The target was putative odorant binding protein 4 from Pyraloidea.

Target sequence: MRYLVQAQTGDEVKQKYLKIIMECLKENPVAPAEIEQMKSGKIPESEQPKCLLACAYRKSGMMDSAGKLSIDGVKQVSQRYFANNPEKLKKSEEFIEACKSVNDEAVSDGDKGCERAALIFKCTVEKAPGFDLI

Starting nanobody, numbered sequentially along the chain: QVQLVESGGGLVQPGGSLRLSCAASGITLRYYDMGWYRQAPGKQRELVARSTRDGSTNYADSVKGRFTISRDNDKSTVYLQMNSLKPEDTAVYYCNIKRFIFLSLFPLESWGQGTQVTVSS

Modelled complex:
């Protein structure tokens, strides 16, 4: 297998992440009503949606084995998506900087990552309208 | 932030035509998939037409051949041309944007307030 030398397209990224979500739903079933809440940018109170996000963040390389946002992992992925777009690379660094503090928040589930995944998601939803990241 | 404003709805006779517009602000349209949905009284909201950012289009079977979605990325506007309108097309029509944001991993949606289309004699 050869490593891709070109930036992935937005459609390829979308397809990859949708597939990851489908896989994670098998281990972390989430009710349809809770899925609709998440589509609107809200995190339901129950544990399963938070663990769904943790599963997805791990499979995408954005969460490490300690259940923390992987800053290096996110940087590597953003370089691949935006290799030929310096403006978006700069925007992605600003986005990471705005959200990296989720690693400093106290959580009660240790390295399980479900609680921190919810913090990551909340930050991305709150900051996303200010960035054109796909 | 992102705002979607529909216009162009109204009352029309069967066989007539309407053109709906959806103006998007706070985004650059060419990066996003946009769509039209409708909801008739007592029914669930249903997809009518989609325009993906790569230029592909998709239509509900009930409107194929009668409705045409188009977009003007420079004006951040999506249009729905509705021809040969029927009473069963009566509904509130909503514009929708789907956003797939880098760190959220989860698809997000934004909706307009809707515009009423009424087809009756």
């Amino acid at each position: 297998m050869r490593y891709l030398v070109q930036a992935q397209t937005g459609d390829e990224v979308k397809q990859k992440y949708l597939k990851i979500i489908m896989e994670c739903l098998k281990e972390n079933p989430v009710a349809p009503a809770e899925i609709e809440q998440m589509k609107s940018g809200k995190i339901p109170e129950s544990e399963q949606p938070k663990c769904l996000l943790a599963c997805a963040y791990r499979k995408s390389g954005m969460m490490d084995s300690a259940g923390k946002l992987s800053i290096d992992g996110v940087k590597q992925v953003s370089q691949r998506y935006f290799a030929n777009n310096p403006e978006k690379l700069k925007k992605s660094e600003e986005f990471i900087e705005a959200c990296k503090s989720v690693n400093d928040e106290a959580v009660s589930d240790g390295d399980k990552g479900c609680e921190r995944a919810a913090l990551i998601f909340k930050c991305t939803v709150e900051k996303a309208p200010g960035f054109d990241l796909i | 932030q992102v705002q979607l404003v529909e216009s162009g709805g109204g009352l029309v006779q069967p066989g007539g035509s309407l053109r709906l517009s959806c103006a998007a602000s706070g985004i650059t349209l060419r990066y996003y998939d946009m769509g039209w949905y409708r909801q008739a009284p007592g029914k669930q909201r249903e997809l009518v037409a989609r325009s993906t950012r790569d230029g592909s289009t998709n239509y509900a079977d009930s409107v194929k051949g009668r409705f045409t979605i188009s977009r003007d990325n420079d004006k951040s506007t999506v249009y729905l041309q509705m021809n040969s309108l029927k009473p069963e097309d009566t509904a509130v029509y909503y514009c929708n944007i789907k956003r797939f944001i880098f760190l959220s991993l989860f698809p997000l949606e934004s909706w307009g307030q809707g515009t009423q289309v009424t087809v009756s004699s």

All structures and effects reported here were computed by structure prediction, and none was measured.

## Trial 1

Predicted binding strength for the Y32->N/E109->Q variant seemed level with the baseline, the starting design. In CDR1, N32 lost the tyrosine's hydrogen bond to target D132. In CDR3, Q109 kept the backbone-to-backbone hydrogen bond with target K39, which needs no particular side chain. Neither substitution was kept.

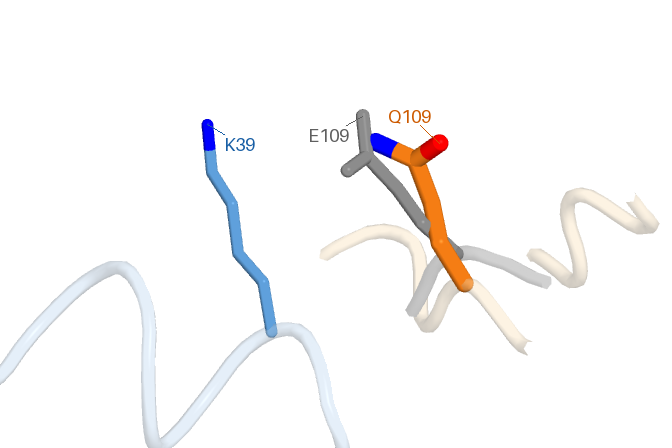
E109->Q beside target K39, with the old side chain gray, the new one orange and target residues blue. Only one of the repeated predictions is pictured each time, with dashes for its possible hydrogen bonds; only those that persist from model to model count as bonds in the text.

## Trial 2

Following R53->Y/L103->A/S104->G, the binder was predicted to bind far more weakly, and the baseline stood. CDR2 residue R53 had rested against target I134. In CDR3, S104 had touched target F121, and L103 had lain among target M62, V74, F95 and T124. The variant could not be placed reliably. Alanine may have left a hydrophobic void and glycine may have loosened the loop, but their effects were not separable.

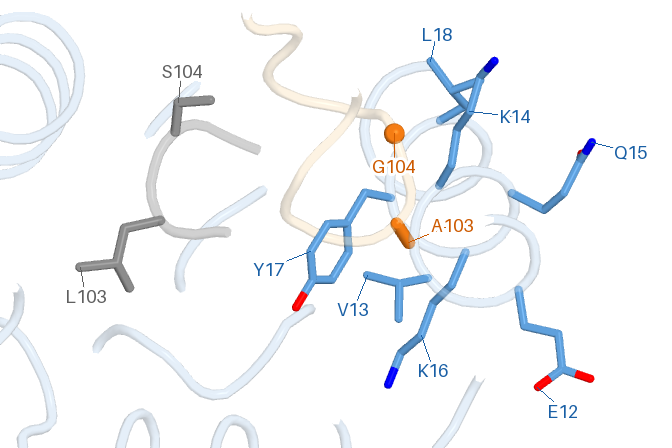
L103->A/S104->G laid onto the baseline pose, with target residues E12 through L18.

## Trial 3

D33->S/L108->W was a predicted regression from the baseline and was discarded. CDR1 residue D33 had formed a salt bridge with target K14, and CDR3 residue L108 had contacted target K39 and F121. The new arrangement was uncertain, leaving the lost charge and tryptophan's bulk as possible causes.

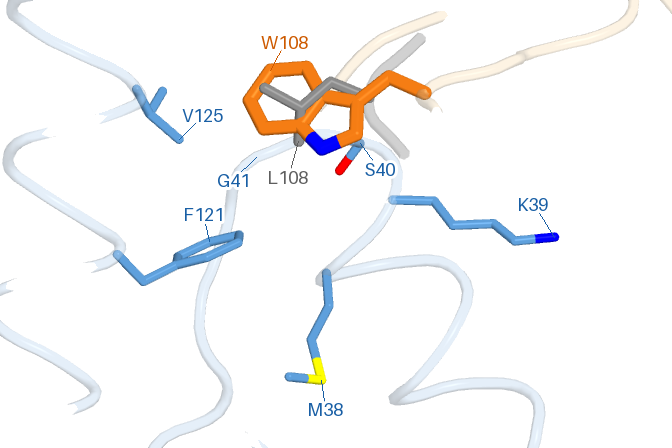
L108->W with target M38, K39, S40, G41, F121 and V125.

## Trial 4

Following R53->S/F106->Y, the binder was expected to bind much less tightly, so neither change was retained. Serine removed the long side chain that had reached target I134. Tyrosine added a hydroxyl to a CDR3 ring lodged among target I21, I35, M38 and K39. Burying a polar group there could have been costly, although no dependable pose was available to confirm this.

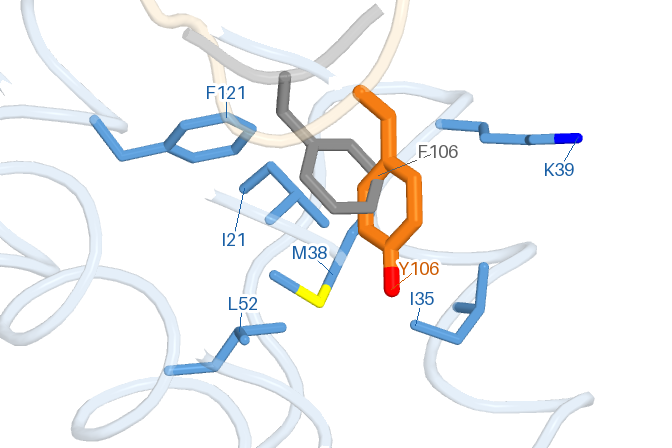
F106->Y laid onto the baseline pose, with target I21, I35, M38, K39, L52 and F121.

## Trial 5

With L105->F/L108->N, predicted binding went down, and the baseline was unchanged. In CDR3, F105 kept the leucine's contacts with target Y17, A56, Y57, S60 and M62 and added I21. N108 exchanged nonpolar contacts with target K39 and F121 for a hydrogen bond to the K39 backbone. Binder Y32 and P107 also lost target D132 and L18, respectively, perhaps because the larger ring shifted the binder.

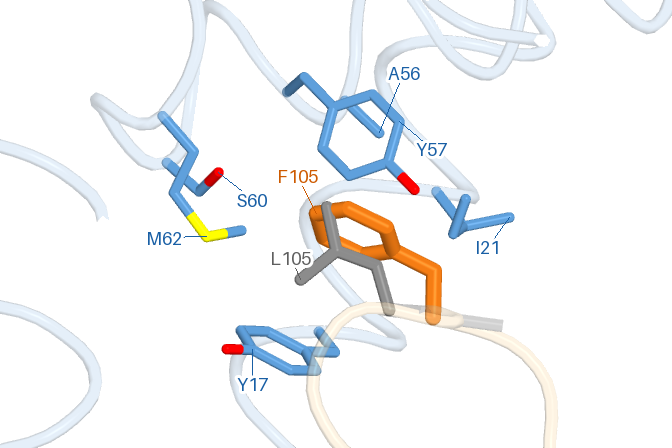
L105->F with target Y17, I21, A56, Y57, S60 and M62.

## Trial 6

With R99->N/S104->T in place, the modelled engagement of the target was worse than for the baseline, and both were dropped. CDR3 residue R99 had made no persistent contact, while S104 had adjoined target F121. Threonine's extra methyl group might have crowded the loop, but the variant's position was too uncertain to explain the decline.

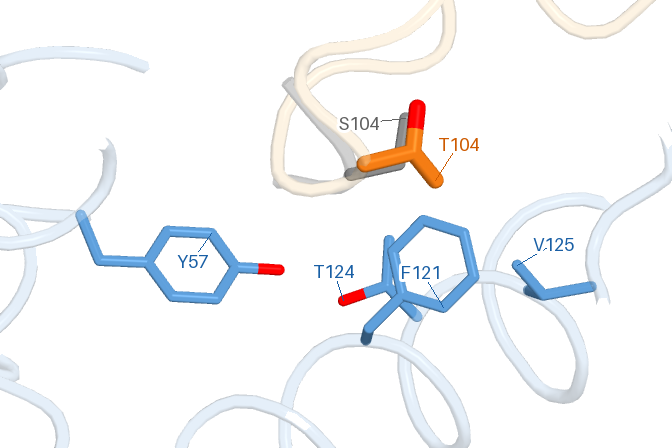
S104->T with target Y57, F121, T124 and V125.

## Trial 7

Predicted binding strength for the L105->V/P107->E variant seemed higher than for the baseline. The smaller V105 kept target A56 and Y57, and traded Y17, S60 and M62 for I21 and L53. Where P107 had touched target L18, E107 formed a salt bridge with target K14, while binder D33 lost its own bridge to that lysine. Either the charge pairing within CDR3 or the valine's fit could have helped. This variant became the baseline.

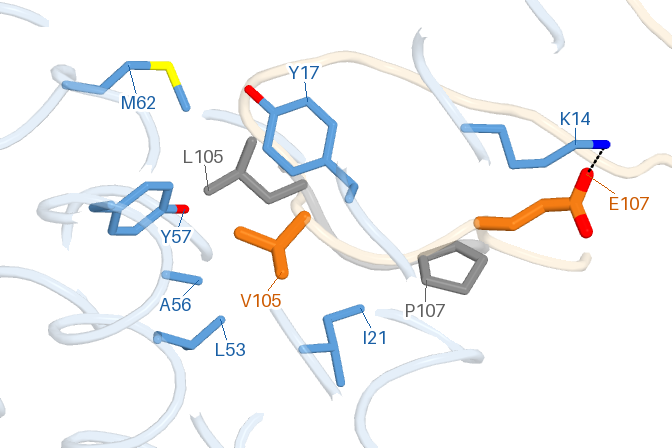
L105->V/P107->E with target K14, Y17, I21, L53, A56, Y57 and M62.

## Trial 8

Following T28->P/F102->Y, the binder was predicted to bind about as strongly as before. In CDR1, proline lost the hydrogen bonds from T28 to target D132 and only grazed G130. In CDR3, Y102 stayed against target V74, V77, Y81 and L133 and gained a hydrogen bond to S78, but left M62 and F82. Gains and losses may have cancelled, and the baseline was retained.

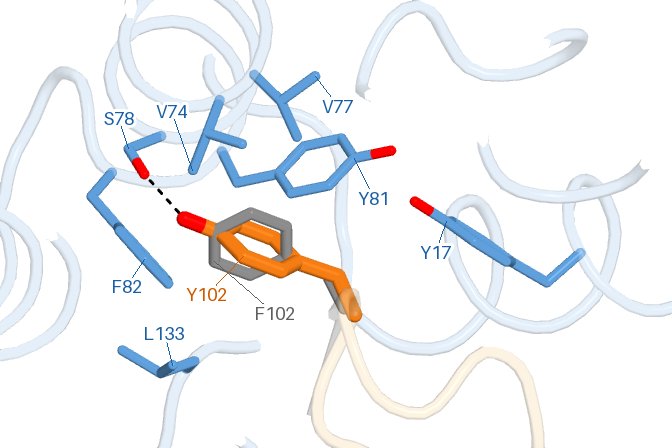
F102->Y with target Y17, V74, V77, S78, Y81, F82 and L133.

## Trial 9

F102->Y/S104->A gave essentially no predicted change from the baseline and was not adopted. Y102 again formed a hydrogen bond with target S78, this time reaching I134 and leaving M62 and V74. A104 settled against target F121, which the serine had only brushed. The serine hydroxyl therefore appeared dispensable in this combination.

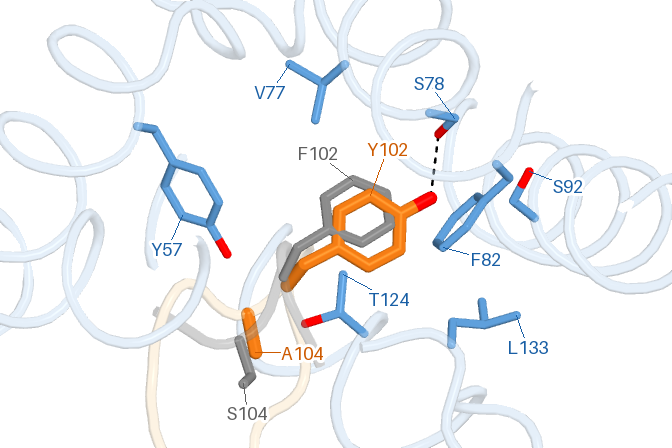
F102->Y/S104->A with target Y57, V77, S78, F82, S92, T124 and L133.

## Trial 10

Following Y31->D/I101->F/L108->Q, the binder was expected to bind about as tightly as the baseline, which was kept. CDR1 residue Y31 had leaned against target K88 and D132, whereas D31 put a negative charge beside the acidic D132. In CDR3, F101 extended the isoleucine's contact with target A128 to P129. Q108 remained against target K39 and added hydrogen bonds to the backbone of M38 and G41. These additions possibly offset the repulsion.

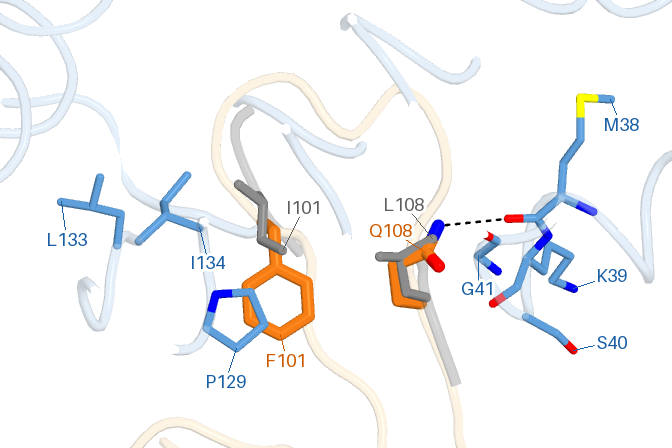
L108->Q/I101->F with target M38, K39, S40, G41, P129, L133 and I134.

## Trial 11

With I101->F/F102->Y/F106->L, predicted binding stayed roughly where it was. F101 again reached target P129, and Y102 made hydrogen bonds to the side chain and backbone of target S78. L106 kept target I21 and M38 while exchanging I35 and K39 for F121. Binder V105, however, lost target I21 and L53. The rearrangement brought no evident net benefit and was not carried forward.

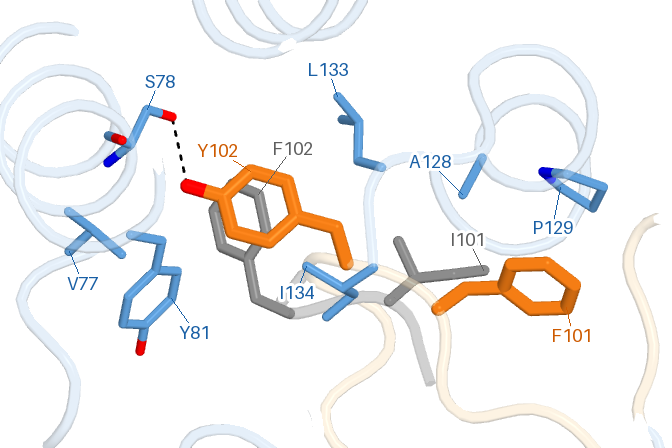
F102->Y/I101->F with target V77, S78, Y81, A128, P129, L133 and I134.

## Trial 12

With F100->V/F102->I in place, the target was predicted to be engaged less well than by the baseline, and the variant was rejected. In CDR3, V100 kept target K14 and Y17 but traded V13 for I134. I102 retained a backbone hydrogen bond to target Y17 and contact with F82, but lost M62, V74, V77, S78, Y81 and L133. Isoleucine was probably too small for this broad, mostly hydrophobic surface, though the valine may have contributed.

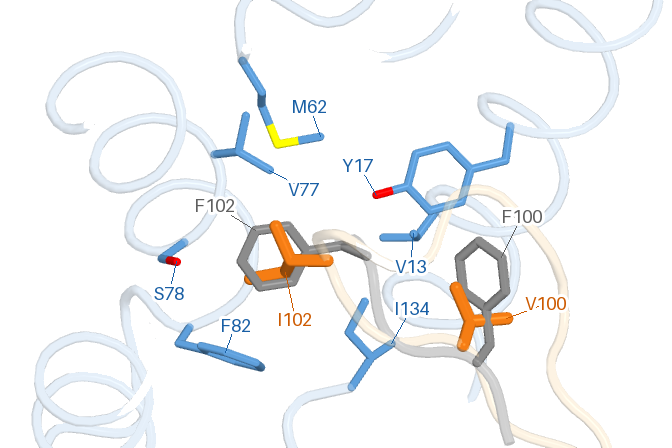
F102->I/F100->V with target V13, Y17, M62, V77, S78, F82 and I134.

## Trial 13

Predicted binding strength for the Y31->F/R99->L variant seemed lower than for the baseline, which remained in place. F31 lost the tyrosine's contacts with target K88 and D132, and L99 lost the arginine's marginal contact with target P129. Binder F102 and F106 also slipped from target V74 and I35, respectively. Both substitutions removed polar groups without gaining nonpolar contacts, which may have accounted for the decline.

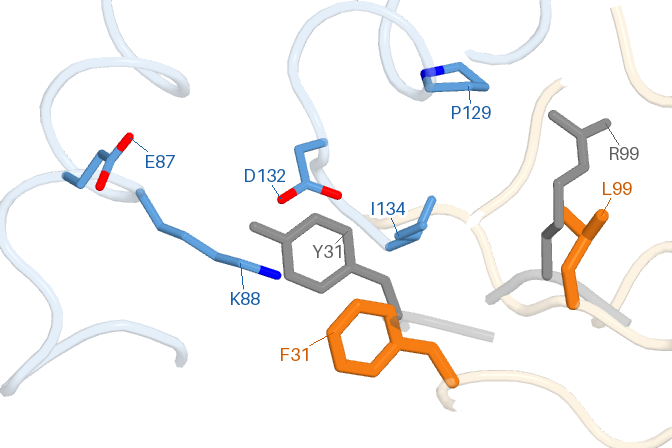
Y31->F/R99->L with target E87, K88, P129, D132 and I134.

## Trial 14

Following R53->L/F100->P, the modelled binder bound far more weakly, and both substitutions were abandoned. R53 had only skimmed target G10, D11 and I134, and L53 made no lasting contact. P100 gave up the helical surface of target V13, K14 and Y17 and merely grazed L133 and I134. Binder I101 also lost target A128. Proline plausibly both uncovered the helix and distorted CDR3, although its effect was not isolated.

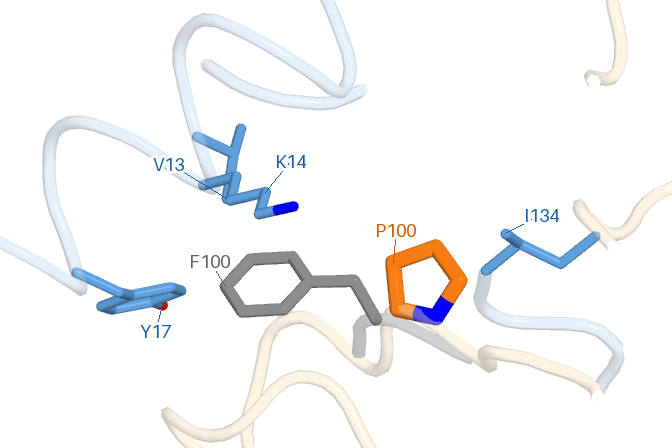
F100->P with target V13, K14, Y17 and I134.

## Trial 15

F106->V/L108->Y was a large predicted regression, and the baseline held. F106 had spanned target I21, I35, M38 and K39, with L108 also lying against K39. No trustworthy placement emerged for the variant. Valine may have been too short for the first site, or tyrosine too bulky for the second.

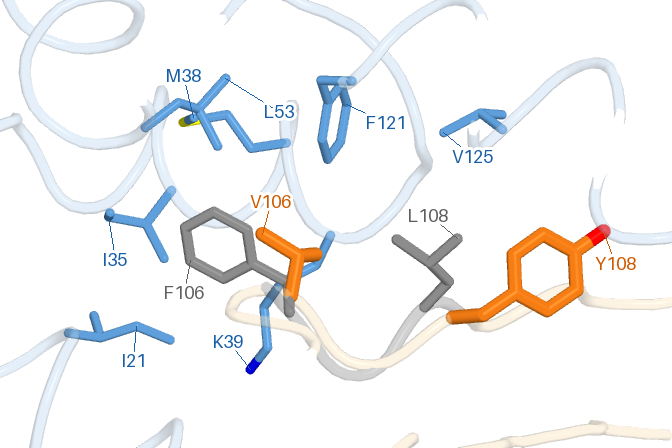
F106->V/L108->Y laid onto the baseline pose, with target I21, I35, M38, K39, L53, F121 and V125.

## Trial 16

Following M34->A/F102->Y/F106->L, the binder was expected to bind more tightly, and this variant became the baseline. CDR1 position 34 had no stable target contact before or after. Y102 formed a hydrogen bond with target S78 amid Y17, M62, V77, Y81, F82 and I134, while L106 kept only target I21 and M38. Binder R99 gained hydrogen bonds to the backbone of target A128 and F131.

The same substitutions at 102 and 106 had been neutral alongside I101->F in trial 11. Thus A34 may have helped indirectly, or I101 may have suited this pair better. The contacts did not settle which.

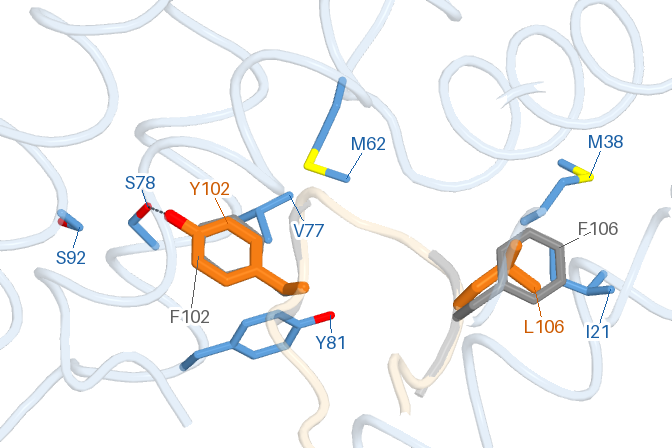
F102->Y/F106->L with target I21, M38, M62, V77, S78, Y81 and S92.

## Trial 17

With R53->P/L106->V, predicted binding fell, and neither substitution was kept. P53 lost the arginine's hydrogen bond to the backbone of target I134. V106 kept target M38 and touched F121 but no longer reached I21, consistent with the concern about valine's length in trial 15. Either loss could have mattered.

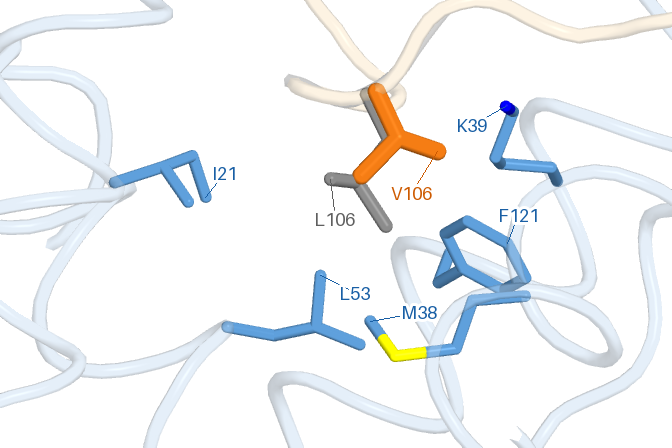
L106->V with target I21, M38, K39, L53 and F121.

## Trial 18

With F100->L/L103->Y in place, the target was predicted to be engaged better than by the baseline, and both substitutions were kept. L100 preserved contact with target V13, K14 and Y17, exchanging I134 for G10. Y103 retained the leucine's backbone hydrogen bond to target Y57 and its contacts with M62, V74 and F95. It left T124, extended to V77, Y81, F82 and L133, and added a backbone hydrogen bond to Y17.

Y103 also took over the hydrogen bond to target S78 from binder Y102, which now paired with the backbone of target L133. The adjacent tyrosines probably filled this region more completely, although L100 could have shared in the gain.

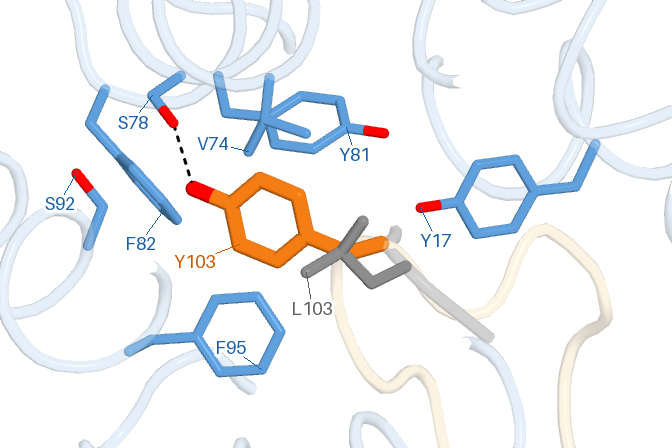
L103->Y with target Y17, V74, S78, Y81, F82, S92 and F95.

## Overall design and target preferences

The best design came from trial 18 and was predicted to bind far better than the starting nanobody, with a confidently modelled interface. It carried M34->A/F100->L/F102->Y/L103->Y/L105->V/F106->L/P107->E.

Final sequence: QVQLVESGGGLVQPGGSLRLSCAASGITLRYYDAGWYRQAPGKQRELVARSTRDGSTNYADSVKGRFTISRDNDKSTVYLQMNSLKPEDTAVYYCNIKRLIYYSVLELESWGQGTQVTVSS

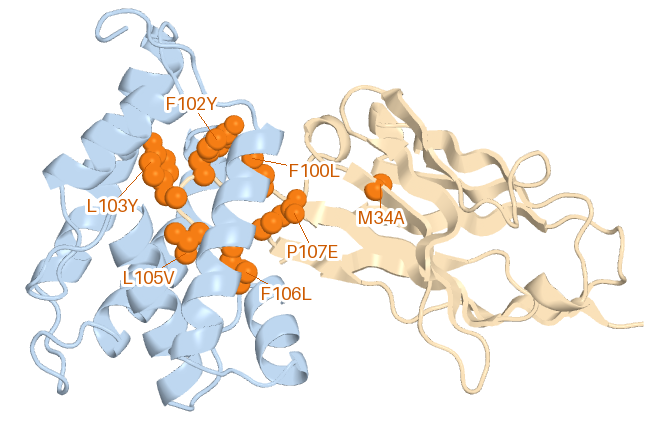
The final complex, with the target pale blue, the binder pale orange and side chains differing from the start as orange spheres.

The predictions favored an interface carried by a largely hydrophobic CDR3, although substitutions were always tested in combination. They favored aromatic rings at binder positions 102 and 103, around target Y81, F82 and L133, with a tyrosine hydroxyl available to target S78. Leucine or phenylalanine suited position 100, against target V13, K14 and Y17, and position 106, against target I21 and M38. Compact valine suited 105, beside target A56 and Y57. Isoleucine at 101 and leucine at 108 covered the surface around target V125. At the polar margins, the preferred design paired D33 and E107 with target K14, and E109 with target K39.

The predictions argued against small side chains at binder positions 102 and 103, valine or proline at 100, valine or tyrosine at 106, and large aromatics at 108. They also favored keeping R53 and R99, since every variant replacing either arginine was predicted to bind more weakly.